# Side-chain replacements in a minibinder against a DUF4376 domain-containing protein

The helical site on this DUF4376 domain-containing protein poses a problem of mixed chemistry. Valine, leucine and isoleucine side chains lie among acidic and basic ones, so a binder has to cover nonpolar surface while leaving the nearby charges either paired or in contact with water.

The target sequence is: MKTIDITLSEDQKIKENVFKRLKEITIEKINAICKEKIIKGFKSEVLGSLHVYDLTLEDQANLQALVTAGIDSVFRCAEVSNGVIGFKTYKKHTKAQLLKLFQEALKFKYDLILFYGREKERLQAITSLEALEKFVIKEYLL

The starting binder, 71 residues long, is: SVNFDFKASRRRLDRLTAALDRALDSGRPGSVIRRIISMVLAVRRQRAIARQLAREEAARNGGGSASLNLE

Predicted structure:
Amino acid sequence: MKTIDITLSEDQKIKENVFKRLKEITIEKINAICKEKIIKGFKSEVLGSLHVYDLTLEDQANLQALVTAGIDSVFRCAEVSNGVIGFKTYKKHTKAQLLKLFQEALKFKYDLILFYGREKERLQAITSLEALEKFVIKEYLL
Amino acid sequence: SVNFDFKASRRRLDRLTAALDRALDSGRPGSVIRRIISMVLAVRRQRAIARQLAREEAARNGGGSASLNLE
Repeated sequence: MKTIDITLSEDQKIKENVFKRLKEITIEKINAICKEKIIKGFKSEVLGSLHVYDLTLEDQANLQALVTAGIDSVFRCAEVSNGVIGFKTYKKHTKAQLLKLFQEALKFKYDLILFYGREKERLQAITSLEALEKFVIKEYLL
Repeated sequence: SVNFDFKASRRRLDRLTAALDRALDSGRPGSVIRRIISMVLAVRRQRAIARQLAREEAARNGGGSASLNLE
């Protein structure tokens, strides 16, 4: 029975290591989902009608730079007409429109960050492998 | 038991352990992970029982006449 007792102790360590690794992998999945939803972009009416804006890291940097410079500029977007998203084109925006768009982009981004941050908190609170197997990442619905 | 194949069970354990690592790294479903863990633990238990029986048998025979590889 001595060998069996050592084996049971080592088996518990194996389970604990798998639990830790699976939790880490799940955190990475949550982060990836959040990033994917951010870069897909959002809709805005700053041009007077509904348009779709991408929000890749490059788009975020470009928008921040224009707002910081305080200048009018073209900015890439697609008009939405009768629920149909058109082609992305570069349309003129005033500096006031760019500022409002930036505020809308920040709200969109940080609403997603907060939602998936709460999902990571739910995950961190899980203490057993059985509970972790049942964990399902909730979808943020726009 | 004297019939237990320690070498074959070691190869199976190594294969299952590698399968577990691959399943975790590739993000397989939790049910797949749980099944592989169960197989790993079952092989480990079978080996532990066989080791204990082999040691008890060796002790009854005056400490064993040959070195056994129980790894």

All structures here are computed, and every effect on binding is a prediction drawn from them, with nothing measured.

At the start, the binder's first helix places Leu24 against target Val18, Arg21 and Ile25, while its Asp21 and Asp25 form salt bridges with target Arg21. The second helix runs along the site, from binder Arg34 at target Glu133 to binder Arg55 at target Thr3. Every replacement is made in the binder, and each trial is built on and compared with the running best.

1. Gly30Val is predicted to bind better and becomes the running best. Glycine at this second-helix position only grazes target Glu133, whereas valine rests against both Glu133 and Leu22. Binder Arg34 also gains packing and a salt bridge with target Glu130. A compact nonpolar side chain probably fills space that glycine leaves empty.

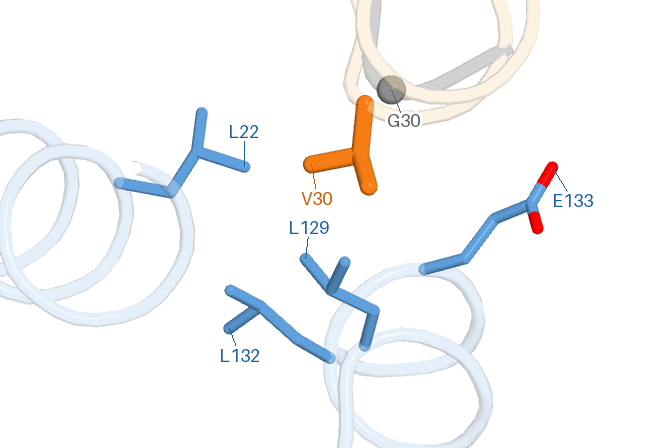
Gly30Val is shown with the old residue in gray, the new one in orange, and target Leu22, Leu129, Leu132 and Glu133 in blue. Dashes in these pictures mark polar contacts in a single prediction; the discussion ignores those that don't recur across predictions.

2. Leu24Glu+Arg55Glu has far lower predicted affinity and is set aside. In the running best, Leu24 lies against target Val18, Arg21, Leu22 and Ile25, and Arg55 hydrogen-bonds to target Thr3. The variant cannot be placed reliably, so its contacts are unknown. Burying a carboxylate on a largely nonpolar patch is a plausible cost, but this trial cannot separate the two replacements.

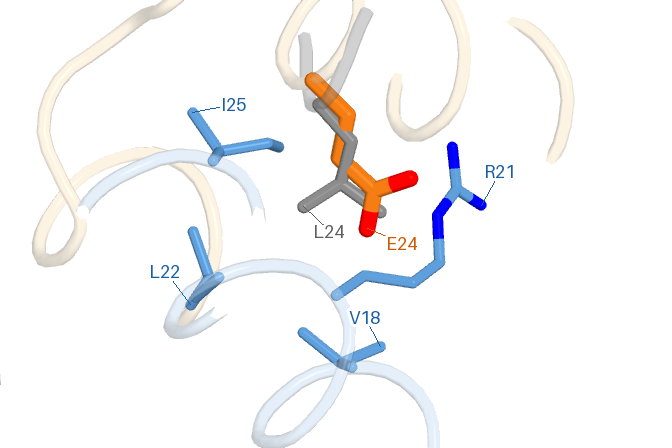
Leu24Glu is laid onto the earlier design's pose beside target Val18, Arg21, Leu22 and Ile25.

3. With Leu24Ile+Ile33Val, predicted affinity is higher, and both replacements are carried forward. Ile24 keeps target Val18, Arg21 and Leu22 but releases Ile25, while the smaller Val33 in the second helix still meets target Leu22. Hydrogen bonds appear from the binder's Gly27 backbone to target Lys29 and from binder Gln52 to target Thr3. Binder Arg45 loses both a salt bridge with target Asp11 and a close approach to the like charge of target Lys15. The pair may let the helices settle more comfortably, though neither replacement can take the credit alone.

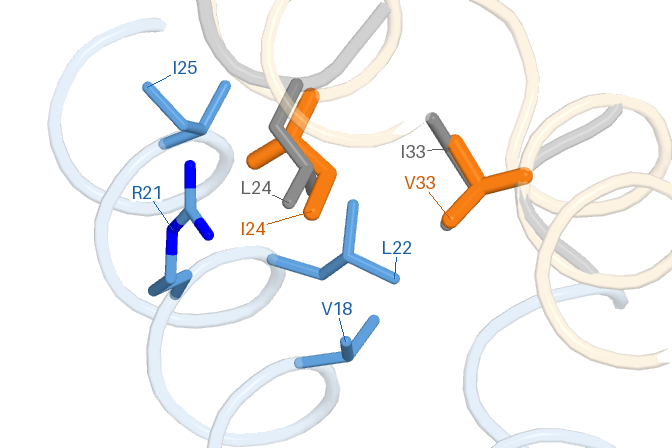
Leu24Ile+Ile33Val is shown with target Val18, Arg21, Leu22 and Ile25.

4. Gly27Leu is predicted to bind worse, so glycine stays in the loop between the helices. Leucine reaches target Ile25, but the backbone hydrogen bond to target Lys29 disappears. Binder Val30 also loses target Leu22, and binder Gln52 loses target Thr3. Glycine allows backbone angles that other residues resist, and this turn may depend on them.

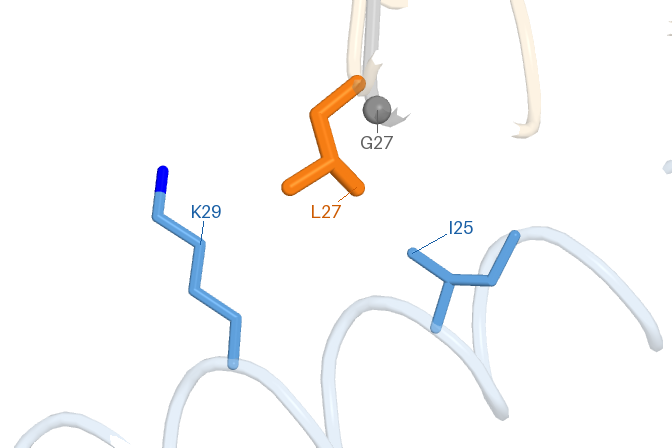
Gly27Leu is shown beside target Ile25 and Lys29.

5. Val30Ile+Glu71Gln lowers predicted affinity and is dropped. Val30 touches target Leu22, Leu132 and Glu133, and isoleucine trades Leu22 for Leu129. The binder's Gly27 hydrogen bond goes, as does the packing of its Ser31 and Arg34 on target Glu133 and Glu130, respectively. Loop position 71 makes no lasting contact in either form, which suggests that the extra carbon at position 30 disturbs the fit.

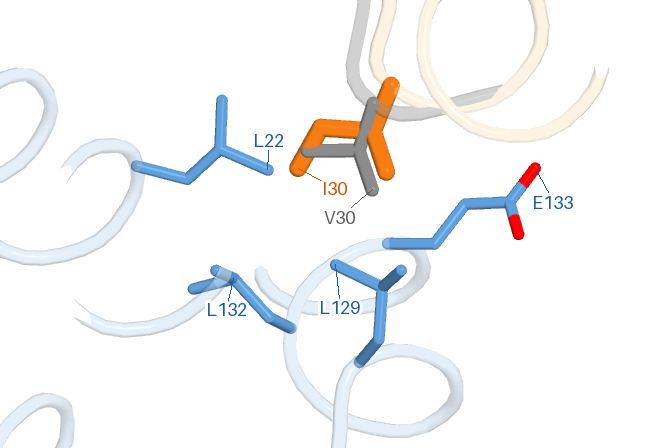
Val30Ile is shown among target Leu22, Leu129, Leu132 and Glu133.

6. Arg45Asp is predicted to bind far worse and is not kept. The second-helix arginine only brushes target Ile4 and Leu8, and the variant has no dependable placement, so direct contacts do not explain the loss. Because Arg45 pairs with target Asp11 in an earlier model, repulsion between two aspartates is one possibility. Aspartate also supports a helix less well than arginine.

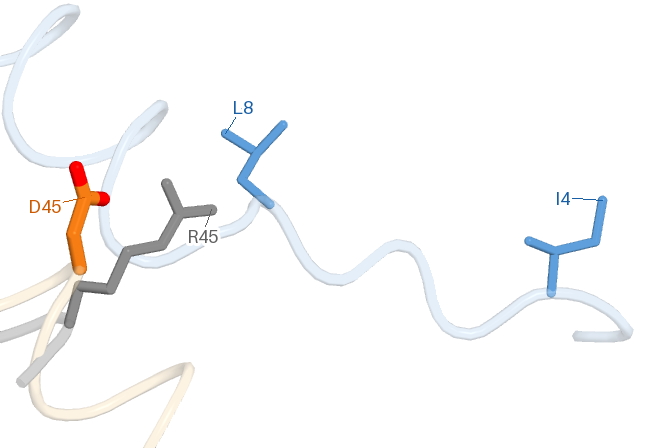
Arg45Asp is shown with target Ile4 and Leu8.

7. Arg34Met+Arg55Glu leaves predicted affinity about the same, and the running best stands. Arg34's salt bridges with target Glu130 and Glu133 give way to methionine packing against both residues and Leu129. Glu55 loses the hydrogen bond to target Thr3, while binder Arg45 regains its salt bridge with target Asp11. The gains may offset the losses, or the lost polar contacts may be worth little in water.

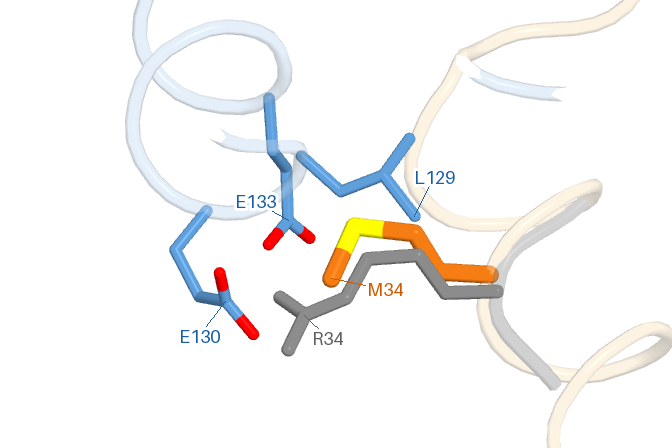
Arg34Met is shown against target Leu129, Glu130 and Glu133.

8. For Leu41Glu+Ile49Tyr, predicted affinity is lower, and neither second-helix replacement is retained. Leu41 lies against target Asp11 and Lys15. Glutamate forms a salt bridge with the lysine but also brings its charge close to the aspartate. Tyr49 gives up isoleucine's contact with target Ile4, binder Val30 loses target Leu132, and the binder's Gly27 and Gln52 hydrogen bonds vanish. Repulsion, lost packing or both could outweigh the new ion pair.

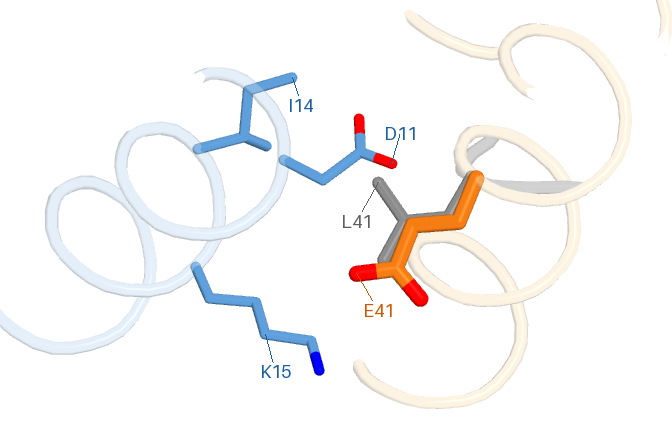
Leu41Glu is shown with target Asp11, Ile14 and Lys15.

9. Val30Glu+Arg44Asn is predicted to bind worse and is discarded. The binder adopts a different pose, with Glu30 pairing with target Lys29 in place of valine's contacts with target Leu22, Leu132 and Glu133. Arg44, in the second helix, bridges target Glu10 and Asp11 and leans on Ile14. Asparagine still touches Ile14 and hydrogen-bonds to Asp11, but it cannot form salt bridges. Either change could account for the result.

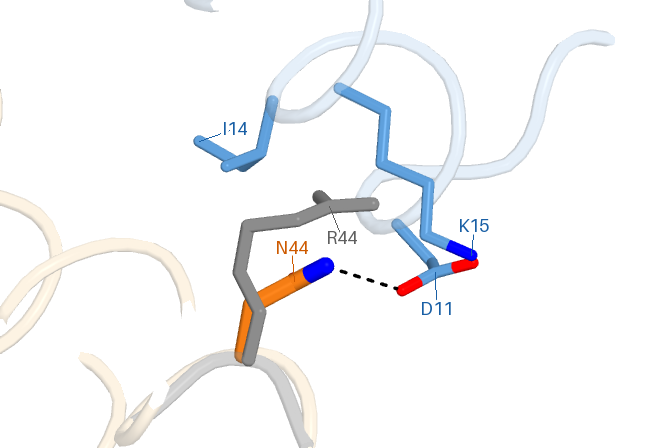
Arg44Asn is shown near target Asp11, Ile14 and Lys15, with the old binder laid onto the new pose.

10. Ala48Ser makes little difference to predicted binding, so alanine remains. Both residues sit against target Thr7 from the second helix, and serine adds hydrogen bonds to Thr7 and to the backbone of target Thr3 and Ile4. A hydroxyl must give up bonds to water to make new ones, which may leave no net gain.

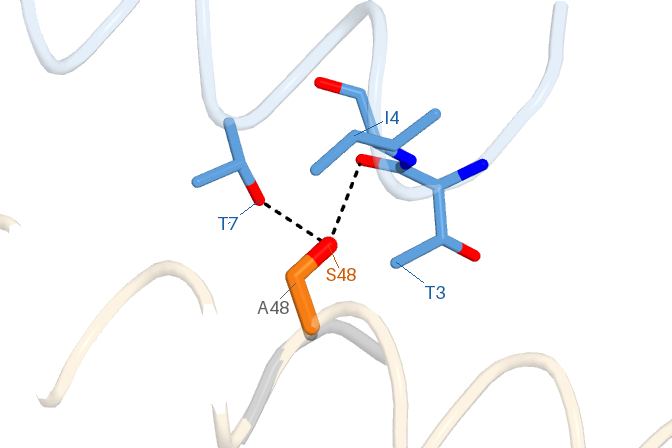
Ala48Ser is shown beside target Thr3, Ile4 and Thr7.

11. Ile37Leu raises predicted affinity and joins the running best. Either isomer at this second-helix position rests on target Val18, and the only other change is the loss of binder Gln52's hydrogen bond to target Thr3. The contacts therefore do not explain the gain. Leucine branches farther from the backbone and may better suit the helix or the local surface.

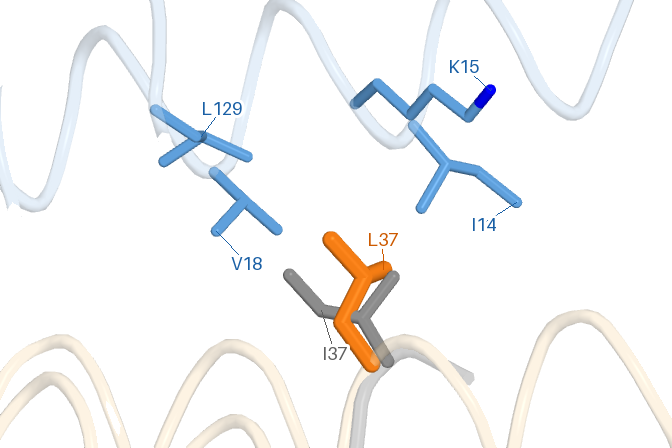
Ile37Leu is shown with target Ile14, Lys15, Val18 and Leu129.

12. Ile24Met+Arg34Pro is predicted to bind worse, leaving the running best unchanged. Met24 keeps target Arg21 and Leu22 but loses Val18. Arg34 spans target Leu129, Glu130 and Glu133, whereas proline touches only Glu133 and forms no salt bridge. Binder Pro29 gains target Ile25, but binder Asp21 and Asp25 release target Arg21, and the binder's Gly27 hydrogen bond is lost. Proline lacks a backbone amide hydrogen and may distort the helix, although methionine could also contribute.

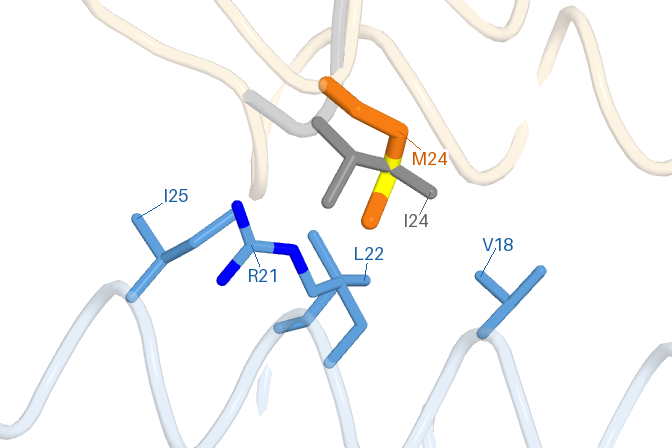
Ile24Met is shown against target Val18, Arg21, Leu22 and Ile25.

13. Arg44Ile gives lower predicted affinity and is not adopted. The pose changes, and isoleucine meets target Lys15 in place of Glu10, Asp11 and Ile14. This single replacement isolates position 44 and suggests that arginine's reach and positive charge help to locate the binder on the acidic pair.

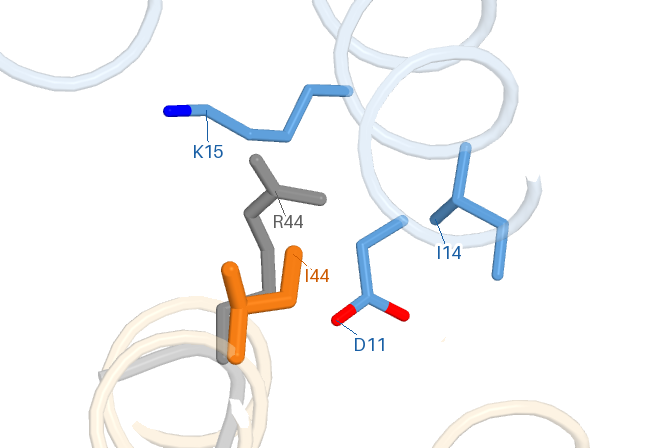
Arg44Ile is shown with target Asp11, Ile14 and Lys15, the old binder overlaid on the new pose.

14. With Arg44Trp+Gln52Val, the design is predicted to bind far worse, and both replacements are dropped. In an altered pose, tryptophan lies against target Asp11 and Lys15 and hydrogen-bonds to the Asp11 backbone, without arginine's salt bridges. Farther along the helix, Gln52 only skims target Thr3, and valine makes no steady contact. Losing the charge at position 44 again seems costly, but the size of the drop cannot be assigned to tryptophan alone.

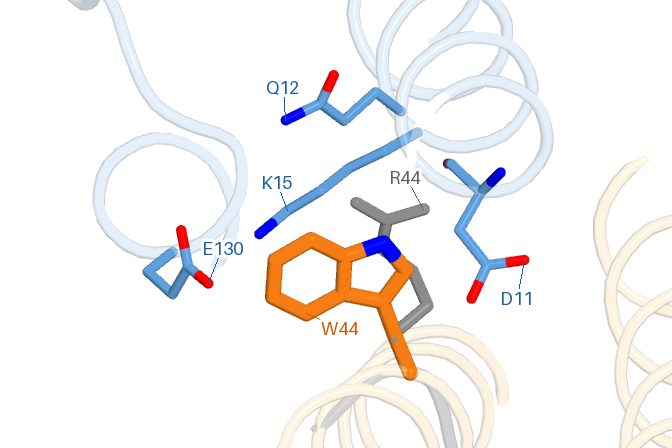
Arg44Trp is shown with target Asp11, Gln12, Lys15 and Glu130, the old binder overlaid on the new pose.

15. Arg55Glu+Ser65Pro is predicted to bind about as well as the running best and is not carried forward. Glu55 again loses the hydrogen bond to target Thr3, and loop position 65 has no steady target contact before or after. Arg55Glu is now tolerated in two pairings, which points to Leu24Glu as the likelier cause of the loss in trial 2.

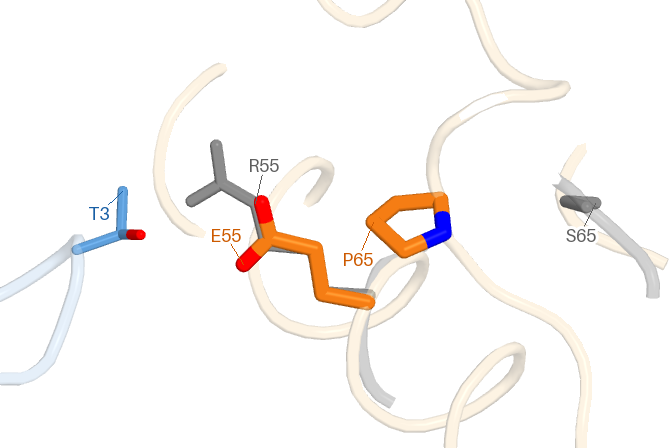
Arg55Glu+Ser65Pro is shown with target Thr3.

16. Leu20Lys leaves predicted affinity essentially unchanged, and leucine stays. From the first helix, Leu20 makes only glancing contact with target Val18, while lysine brings a positive charge near target Arg21. Water and the lysine's flexibility may soften that repulsion.

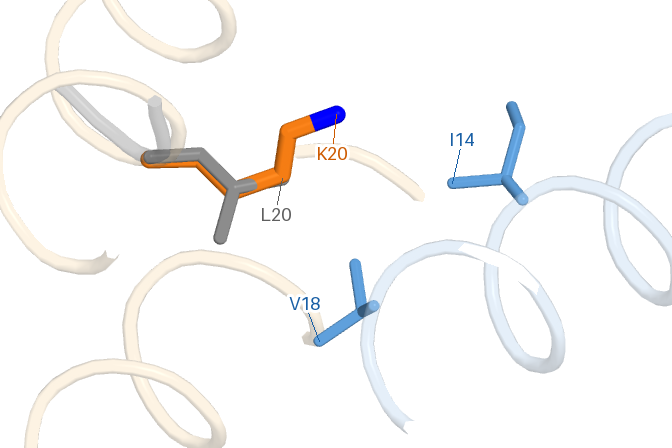
Leu20Lys is shown near target Ile14 and Val18.

The best design overall comes from trial 11. It carries Leu24Ile+Gly30Val+Ile33Val+Ile37Leu and is predicted to bind far better than the start, with a confidently modeled interface.

Its sequence is: SVNFDFKASRRRLDRLTAALDRAIDSGRPVSVVRRILSMVLAVRRQRAIARQLAREEAARNGGGSASLNLE

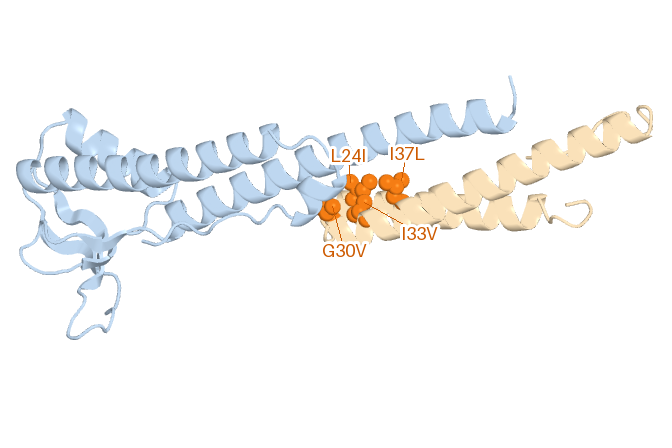
The final complex shows the target in pale blue, the binder in pale orange, and the side chains that differ from the start as orange spheres.

Against this target, the predictions favor closely fitted aliphatic side chains around target Val18 and Leu22: isoleucine at binder position 24 together with valine at 33, valine at 30, and leucine at 37. Around them, the favored design keeps complementary charges. Binder Asp21 and Asp25 face target Arg21, and binder Arg44, with more direct support from the trials, faces target Glu10 and Asp11. The models also favor retaining binder Gly27 and Arg45, and probably Leu41, while positions 20, 48 and 55 appear more tolerant.

The predictions argue against leucine at loop position 27, aspartate at 45 and uncharged residues at 44. With less certainty, because the replacements come in pairs, they also disfavor glutamate at 24, 30 or 41, extra bulk at 30, and proline at 34, where either arginine or methionine appears acceptable.